Target, a DUF4255 domain-containing protein from an Acidobacteriota bacterium: MQAAKDSFFRALQAHLASVNPARTITVDGVVRPAMLVVENEPYPPPKLFFNTFYIHWLGALAVRPFARTLAPRYEQTAQVEYFVQGSPSLQKPFADRGRVTAQLDRELIEILFPGFTEKLDHSATPPQSLGSLLLWHWSPDLRTIADGGVLRRIATVNVSFYLEPIPN

Starting minibinder: MSKRRNLKKTLYDKETGIKITLDYFVTDEDFEEAERLVKKYFKAERKARRKDSTFEDAEKAMDAYDELNAYLLELDEKEEAAQ

In silico complex, binder last:
């Protein structure tokens, strides 16, 4: 299960690096694509990085019935989202915020495609194939939440993945 | 009519490295259908792993896995009912 979430994160991170190589953040002195993961933590985070994409895993995990000889299939909802300051400023015209939002919306949509990747064990060097795919479907809308001077834009995806087949 | 028996076979796809073991108390006809669905899944998975694969290819591999799973669940249920 963690390998699937790692693979999703790495795929979107790679997509972002391709779509906009300049969209980076510095975390603990390391520059990387501006992508962060939130799981089992208060949301929204108490300190926000604007112009950064967040992967927010929701706590629901769907497990379908599976045959005893196959690996189980899992589905989990992820929200891929960004935050911008929503309050007007006399010093920053709203044309600039509209331009930032338009660019972020384009990037948000583009990083979701292609909607699949190989599931890898990223603890290995080089990463080792786990012999199955990770696939996700985007519900084709962007939900907006405006609250407290912050604008939040959300793409919701349903991520499907398998655990590895049980060895025989 | 068709008589159930213990049938066991490991199907291995060399290209993807995927291995699936079928081990059921079923008719030859039911086992042959299970084999067909495994091979269908192997074919879809091979295509989905190519460099030029598309989202449709990946989706078809997922659909083939789901179809195989549904059928094998039916076999599990038949085996339980025959106890």
């Amino acid at each position: 299960m963690q390998a699937a979430k790692d693979s999703f994160f790495r795929a979107l991170q790679a997509h972002l690096a391709s779509v906009n190589p300049a969209r980076t953040i510095t975390v603990d002195g390391v520059v990387r694509p501006a992508m962060l993961v939130v799981e089992n933590e208060p949301y929204p985070p108490p300190k926000l990085f604007f112009n950064t994409f967040y992967i927010h895993w929701l706590g629901a995990l769907a497990v379908r019935p599976f045959a005893r000889t196959l690996a189980p299939r899992y589905e989990q909802t992820a929200q891929v989202e960004y935050f911008v300051q929503g309050s007007p400023s006399l010093q920053k015209p709203f044309a600039d915020r509209g331009r930032v939002t338009a660019q972020l919306d384009r990037e948000l949509i583009e990083i979701l495609f292609p909607g699949f990747t190989e599931k890898l064990d990223h603890s290995a060097t080089p990463p080792q194939s786990l012999g199955s795919l990770l696939l996700w479907h985007w519900s084709p809308d962007l939900r907006t939440i405006a609250d407290g001077g912050v604008l939040r834009r959300i793409a919701t995806v349903n991520v499907s993945f398998y655990l590895e087949p049980i060895p025989n | 009519m068709s008589k159930r028996r213990n049938l066991k076979k490991t199907l291995y796809d060399k290209e993807t490295g995927i291995k699936i073991t079928l081990d059921y108390f079923v008719t030859d006809e039911d086992f042959e259908e299970a084999e067909r669905l495994v091979k269908k899944y192997f074919k879809a998975e091979r295509k989905a792993r190519r460099k030029d694969s598309t989202f449709e290819d990946a989706e078809k591999a997922m659909d083939a896995y789901d179809e195989l799973n549904a059928y094998l669940l039916e076999l599990d249920e038949k085996e339980e009912a025959a106890q």

Everything said here about structures and binding comes from computational predictions, not from measurements.

## Candidate 1: E59->A

E59->A, in the binder's second helix, was predicted to be tolerated, performing about as well as the starting design. The glutamate had hydrogen-bonded to target H137, whereas alanine made no lasting contact, which suggested that the bond contributed little. The starting design remained the baseline.

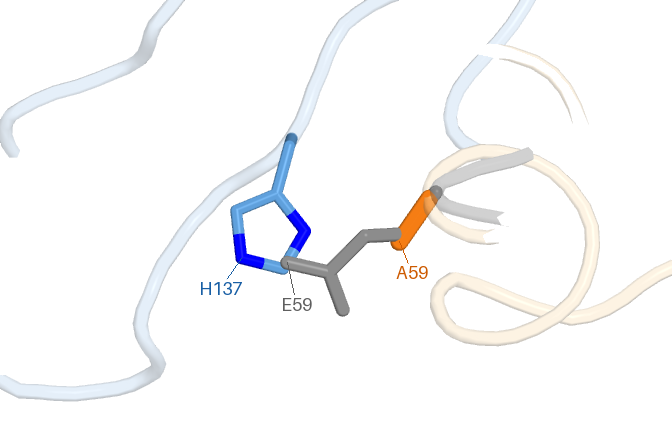
E59->A near target H137, with the old binder laid onto the new pose, the old side chain in gray, the new one in orange and the target in blue. Only one of the repeated predictions is pictured each time, with dashes for its possible hydrogen bonds; only those that persist from model to model count as bonds in the text.

## Candidate 2: M62->D

M62->D, also in the second helix, was predicted to be strongly advantageous. Methionine had rested against target R73, L135, S160 and Y162. Aspartate kept the L135 contact and formed a salt bridge with R73, so a negative charge probably suited this arginine better than a nonpolar chain did. Binder E45 and R49 also gained hydrogen bonds to target S132 and S129, respectively. This candidate became the baseline.

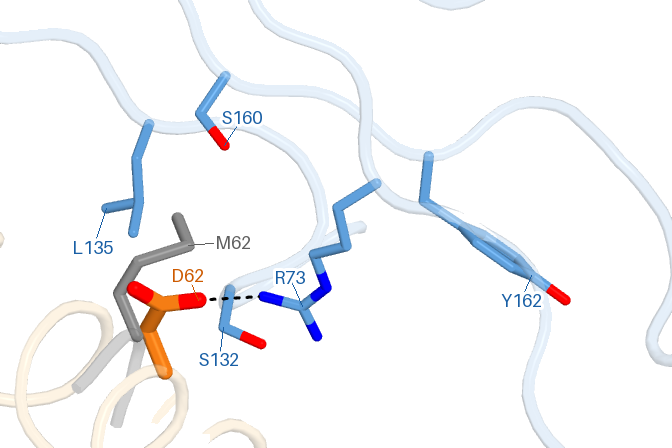
M62->D among target R73, S132, L135, S160 and Y162.

## Candidate 3: L73->M + E80->D

Together, L73->M + E80->D were predicted to be advantageous. Both lay toward the end of the second helix. Methionine retained leucine's contacts with target F66 and A67 and also reached P65. Aspartate formed a salt bridge with target R68, where glutamate had lacked a stable partner. Elsewhere, binder Y41 gained a hydrogen bond to target R73, and binder D62 a salt bridge to target R64. Neither substitution was tested alone, and both were carried forward.

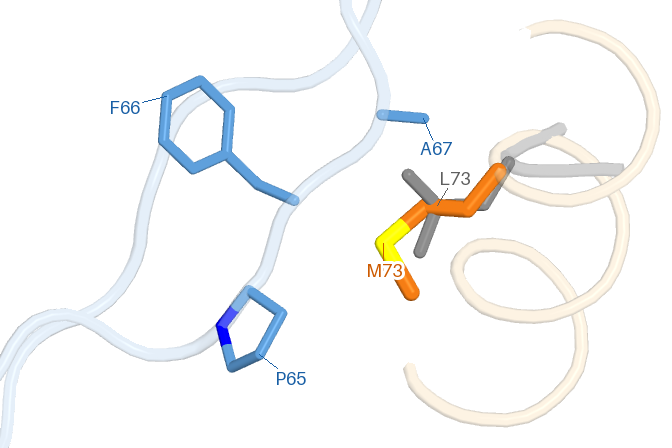
L73->M beside target P65, F66 and A67.

## Candidate 4: A48->T

In the first helix, A48->T was predicted to be damaging and was dropped. Threonine touched target G131, as alanine had, and added a backbone hydrogen bond to target S129. However, binder Y41 lost its bond to target R73, perhaps because the branched side chain shifted the helix.

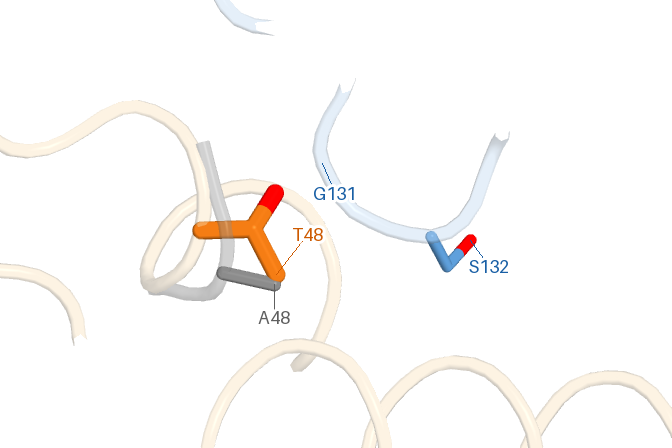
A48->T next to target G131 and S132.

## Candidate 5: A58->L

A58->L, in the second helix, was predicted to be damaging. Alanine had only grazed target K119, G131, S132 and L135, while leucine pressed against K119, G131 and L135. Binder F55 lost its contact with target W136, suggesting that the added bulk disturbed a neighbour's fit. The baseline kept alanine.

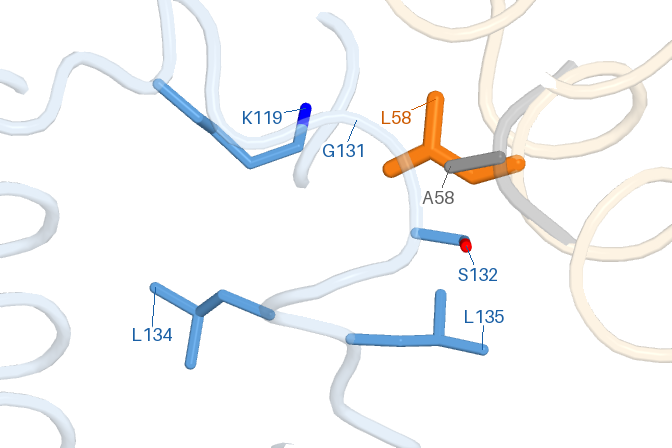
A58->L with target K119, G131, S132, L134 and L135.

## Candidate 6: Y41->F + A58->M

The pair Y41->F + A58->M, one in each helix, was predicted to be severely damaging and was discarded. Lacking a hydroxyl, phenylalanine lost the hydrogen bond to target R73 and merely brushed target Y162. Methionine traded alanine's faint contacts for a faint one with target G115. The missing bond, the larger side chain or both could have been responsible.

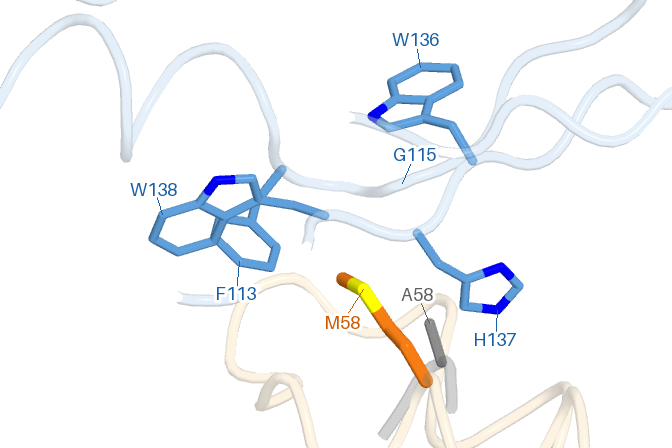
A58->M near target G115, W136 and H137, with the old binder laid onto the new pose.

## Candidate 7: N69->Q + L72->M

N69->Q + L72->M, in the second helix, was predicted to be advantageous. Asparagine had hydrogen-bonded to the target backbone at P65 and A67. Glutamine bonded at A67, L70 and A71 while staying against F66 and L70. Methionine, like leucine before it, contacted target L70. The longer amide plausibly fitted the loop's backbone better, although its effect was not isolated. Both substitutions entered the baseline.

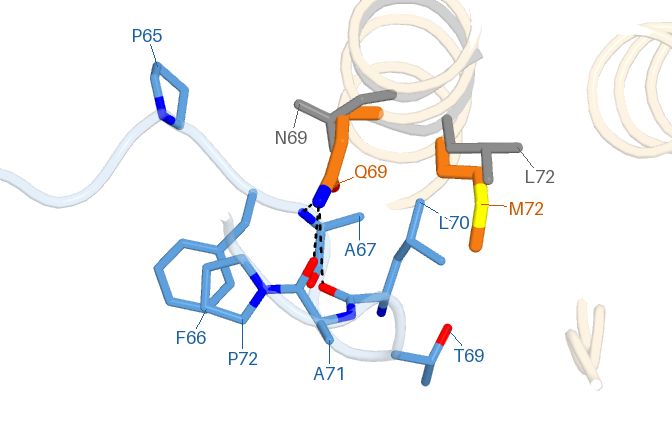
N69->Q + L72->M along target P65, F66, A67, L70 and A71.

## Candidate 8: M72->I + D76->Y

Combining M72->I + D76->Y in the second helix was predicted to be severely damaging, and the binder could not be placed reliably. In the baseline, which was retained, M72 touched target L70, while D76 held target R68 through a salt bridge and a hydrogen bond to its backbone. Losing that charge was a plausible cause, but isoleucine's branching may also have mattered.

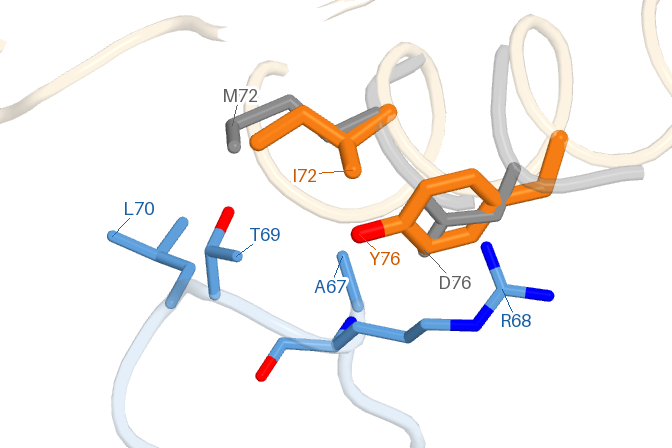
M72->I + D76->Y near target A67, R68, T69 and L70, with the variant laid onto the baseline pose.

## Candidate 9: Y65->F

Y65->F was predicted to be highly damaging and was not kept. From the middle of the second helix, tyrosine had lain against target L70 and R73 and hydrogen-bonded to the backbone of target A71. The variant had no dependable binding arrangement. Since only the hydroxyl was removed, that bond was probably an important anchor.

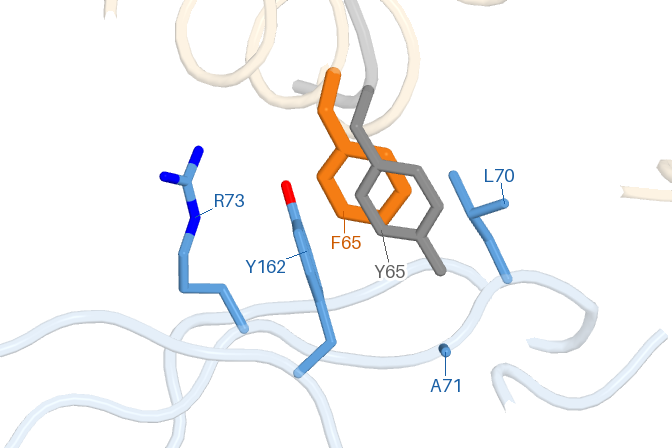
Y65->F among target L70, A71, R73 and Y162.

## Candidate 10: F55->V + D80->T

At opposite ends of the second helix, F55->V + D80->T were predicted to be severely damaging, leaving the complex uncertain. Binder F55 had nestled against target P114, K119, L135 and W136, and binder D80 had paired with target R68. Valine offered less nonpolar surface and threonine no charge, so either could have contributed. Neither was adopted.

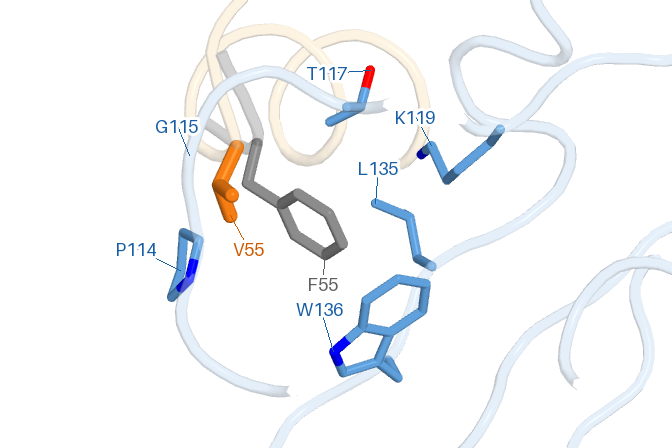
F55->V near target P114, K119, L135 and W136, with the variant laid onto the baseline pose.

## Candidate 11: D52->M

D52->M, in the loop between the binder's helices, was predicted to be strongly damaging and was set aside. Aspartate had made no persistent target contact, yet the methionine variant could not be positioned with confidence. The contacts did not explain this result.

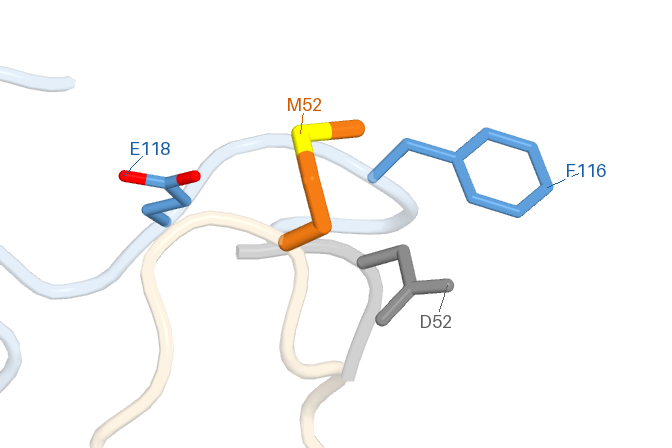
D52->M with target F116 and E118.

## Candidate 12: Y65->R + Q69->D

The second-helix pair Y65->R + Q69->D was predicted to be severely damaging. Arginine touched target Y162 in place of tyrosine's partners L70, A71 and R73. The shorter aspartate kept glutamine's hydrogen bond to the target backbone at A67 but lost those at L70 and A71. Both substitutions appeared to loosen the hold on this loop, and a new salt bridge from binder D66 to target R73 did not compensate. The baseline stood.

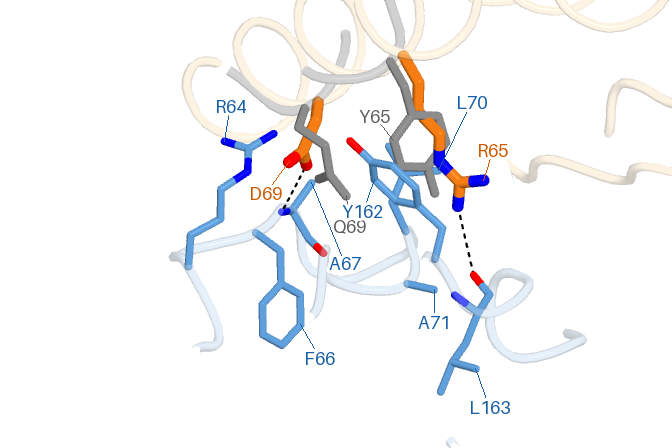
Y65->R + Q69->D beside target F66, A67, L70, A71 and Y162.

## Candidate 13: F55->E

Early in the second helix, F55->E was predicted to be highly damaging and was rejected. No reliable model of the complex emerged. A charged carboxylate was probably a poor replacement for the ring that had covered target P114, L135 and W136, even with target K119 nearby.

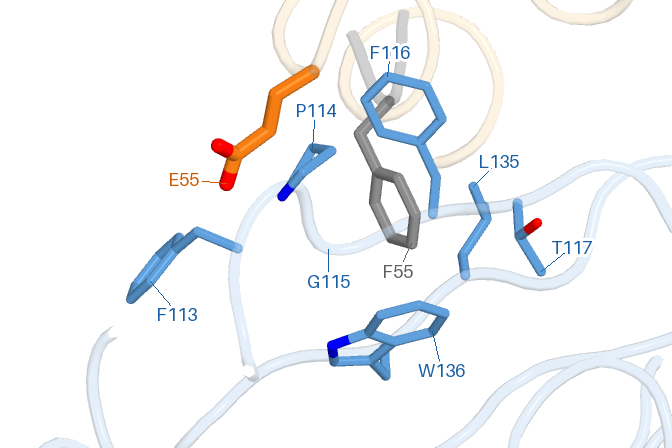
F55->E near target P114, F116, L135 and W136.

## Candidate 14: Y24->W + D62->E

Y24->W + D62->E was predicted to be damaging. In the second strand, tyrosine had skimmed target T69, and tryptophan found no regular partner. Glutamate preserved the salt bridges to target R64 and R73 and added a hydrogen bond to S160, but binder Y41 and Y65 lost contact with R73. The longer acid may have crowded them, though tryptophan's part was unresolved. Both substitutions were dropped.

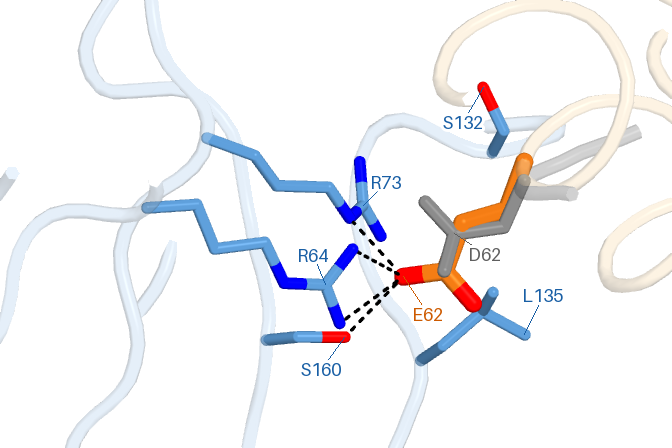
D62->E among target R64, R73, L135 and S160.

## Candidate 15: F55->K + L68->V

F55->K + L68->V, both in the second helix, were predicted to be severely damaging, and the binder's placement became uncertain. Lysine removed the ring that had met target L135 and W136, while valine shortened a side chain that had touched target L70. Either change could have weakened the nonpolar fit. The baseline was unchanged.

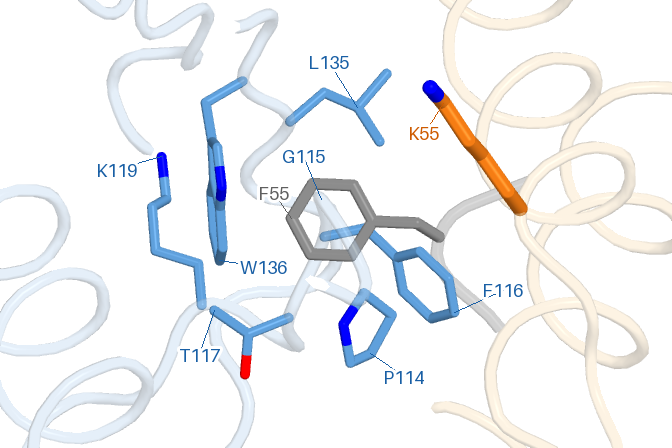
F55->K near target P114, K119, L135 and W136.

## Candidate 16: I20->V + E59->M

The combination I20->V + E59->M was predicted to be damaging and was not retained. Valine, in the second strand, kept isoleucine's contact with target L70, and methionine, like glutamate, only brushed target L135. Binder A58 lost its contact with L135, but the contacts otherwise offered little explanation.

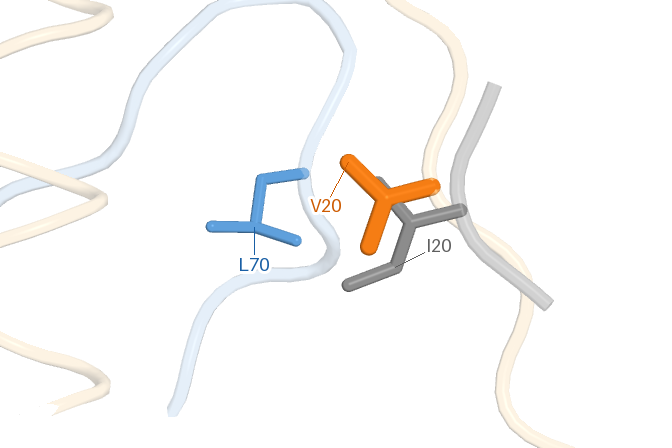
I20->V beside target L70.

## The resulting design

Candidate 7 was the best overall and was predicted to be far better than the start. It carried M62->D + N69->Q + L72->M + L73->M + E80->D.

Final sequence: MSKRRNLKKTLYDKETGIKITLDYFVTDEDFEEAERLVKKYFKAERKARRKDSTFEDAEKADDAYDELQAYMMELDEKEDAAQ

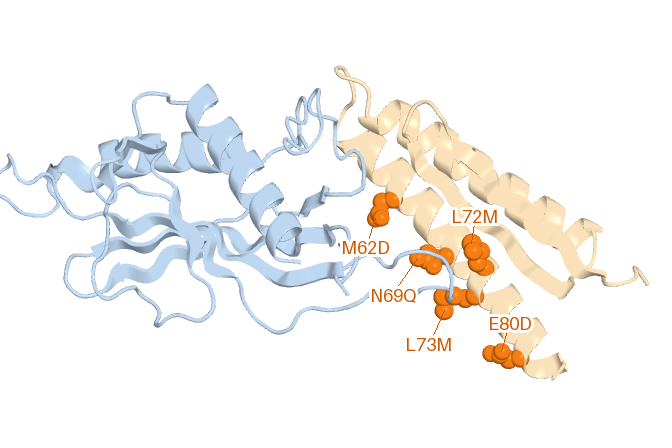
The whole final complex, with the target in pale blue, the binder in pale orange and the side chains that differ from the start as orange spheres.

## What the predictions favored

The binder's second helix carried most of the interface, and the predictions favored short acidic side chains facing the target's arginines. Binder D62, the only advantageous substitution tested alone, paired with target R64 and R73. Binder D66 also met R64, while D76 and D80 met target R68.

Along the target loop from P65 to A71, the favored design combined hydrogen bonds to the backbone, from binder Y65 and Q69, with nonpolar contact. Binder I20, L68 and M72 gathered around target L70, and binder M73 covered target P65 to A67. At the helix's other end, the predictions favored an aromatic ring at binder position 55, against target P114, K119, L135 and W136.

The single substitutions argued against enlarging binder A48 or A58, removing the Y65 hydroxyl, making F55 acidic or replacing loop residue D52 with methionine. Paired substitutions suggested, less firmly, keeping the binder's Y41 hydroxyl and its aspartates at 62, 76 and 80. Added contacts alone were a poor guide, since several damaging candidates gained new ones while losing others already in place.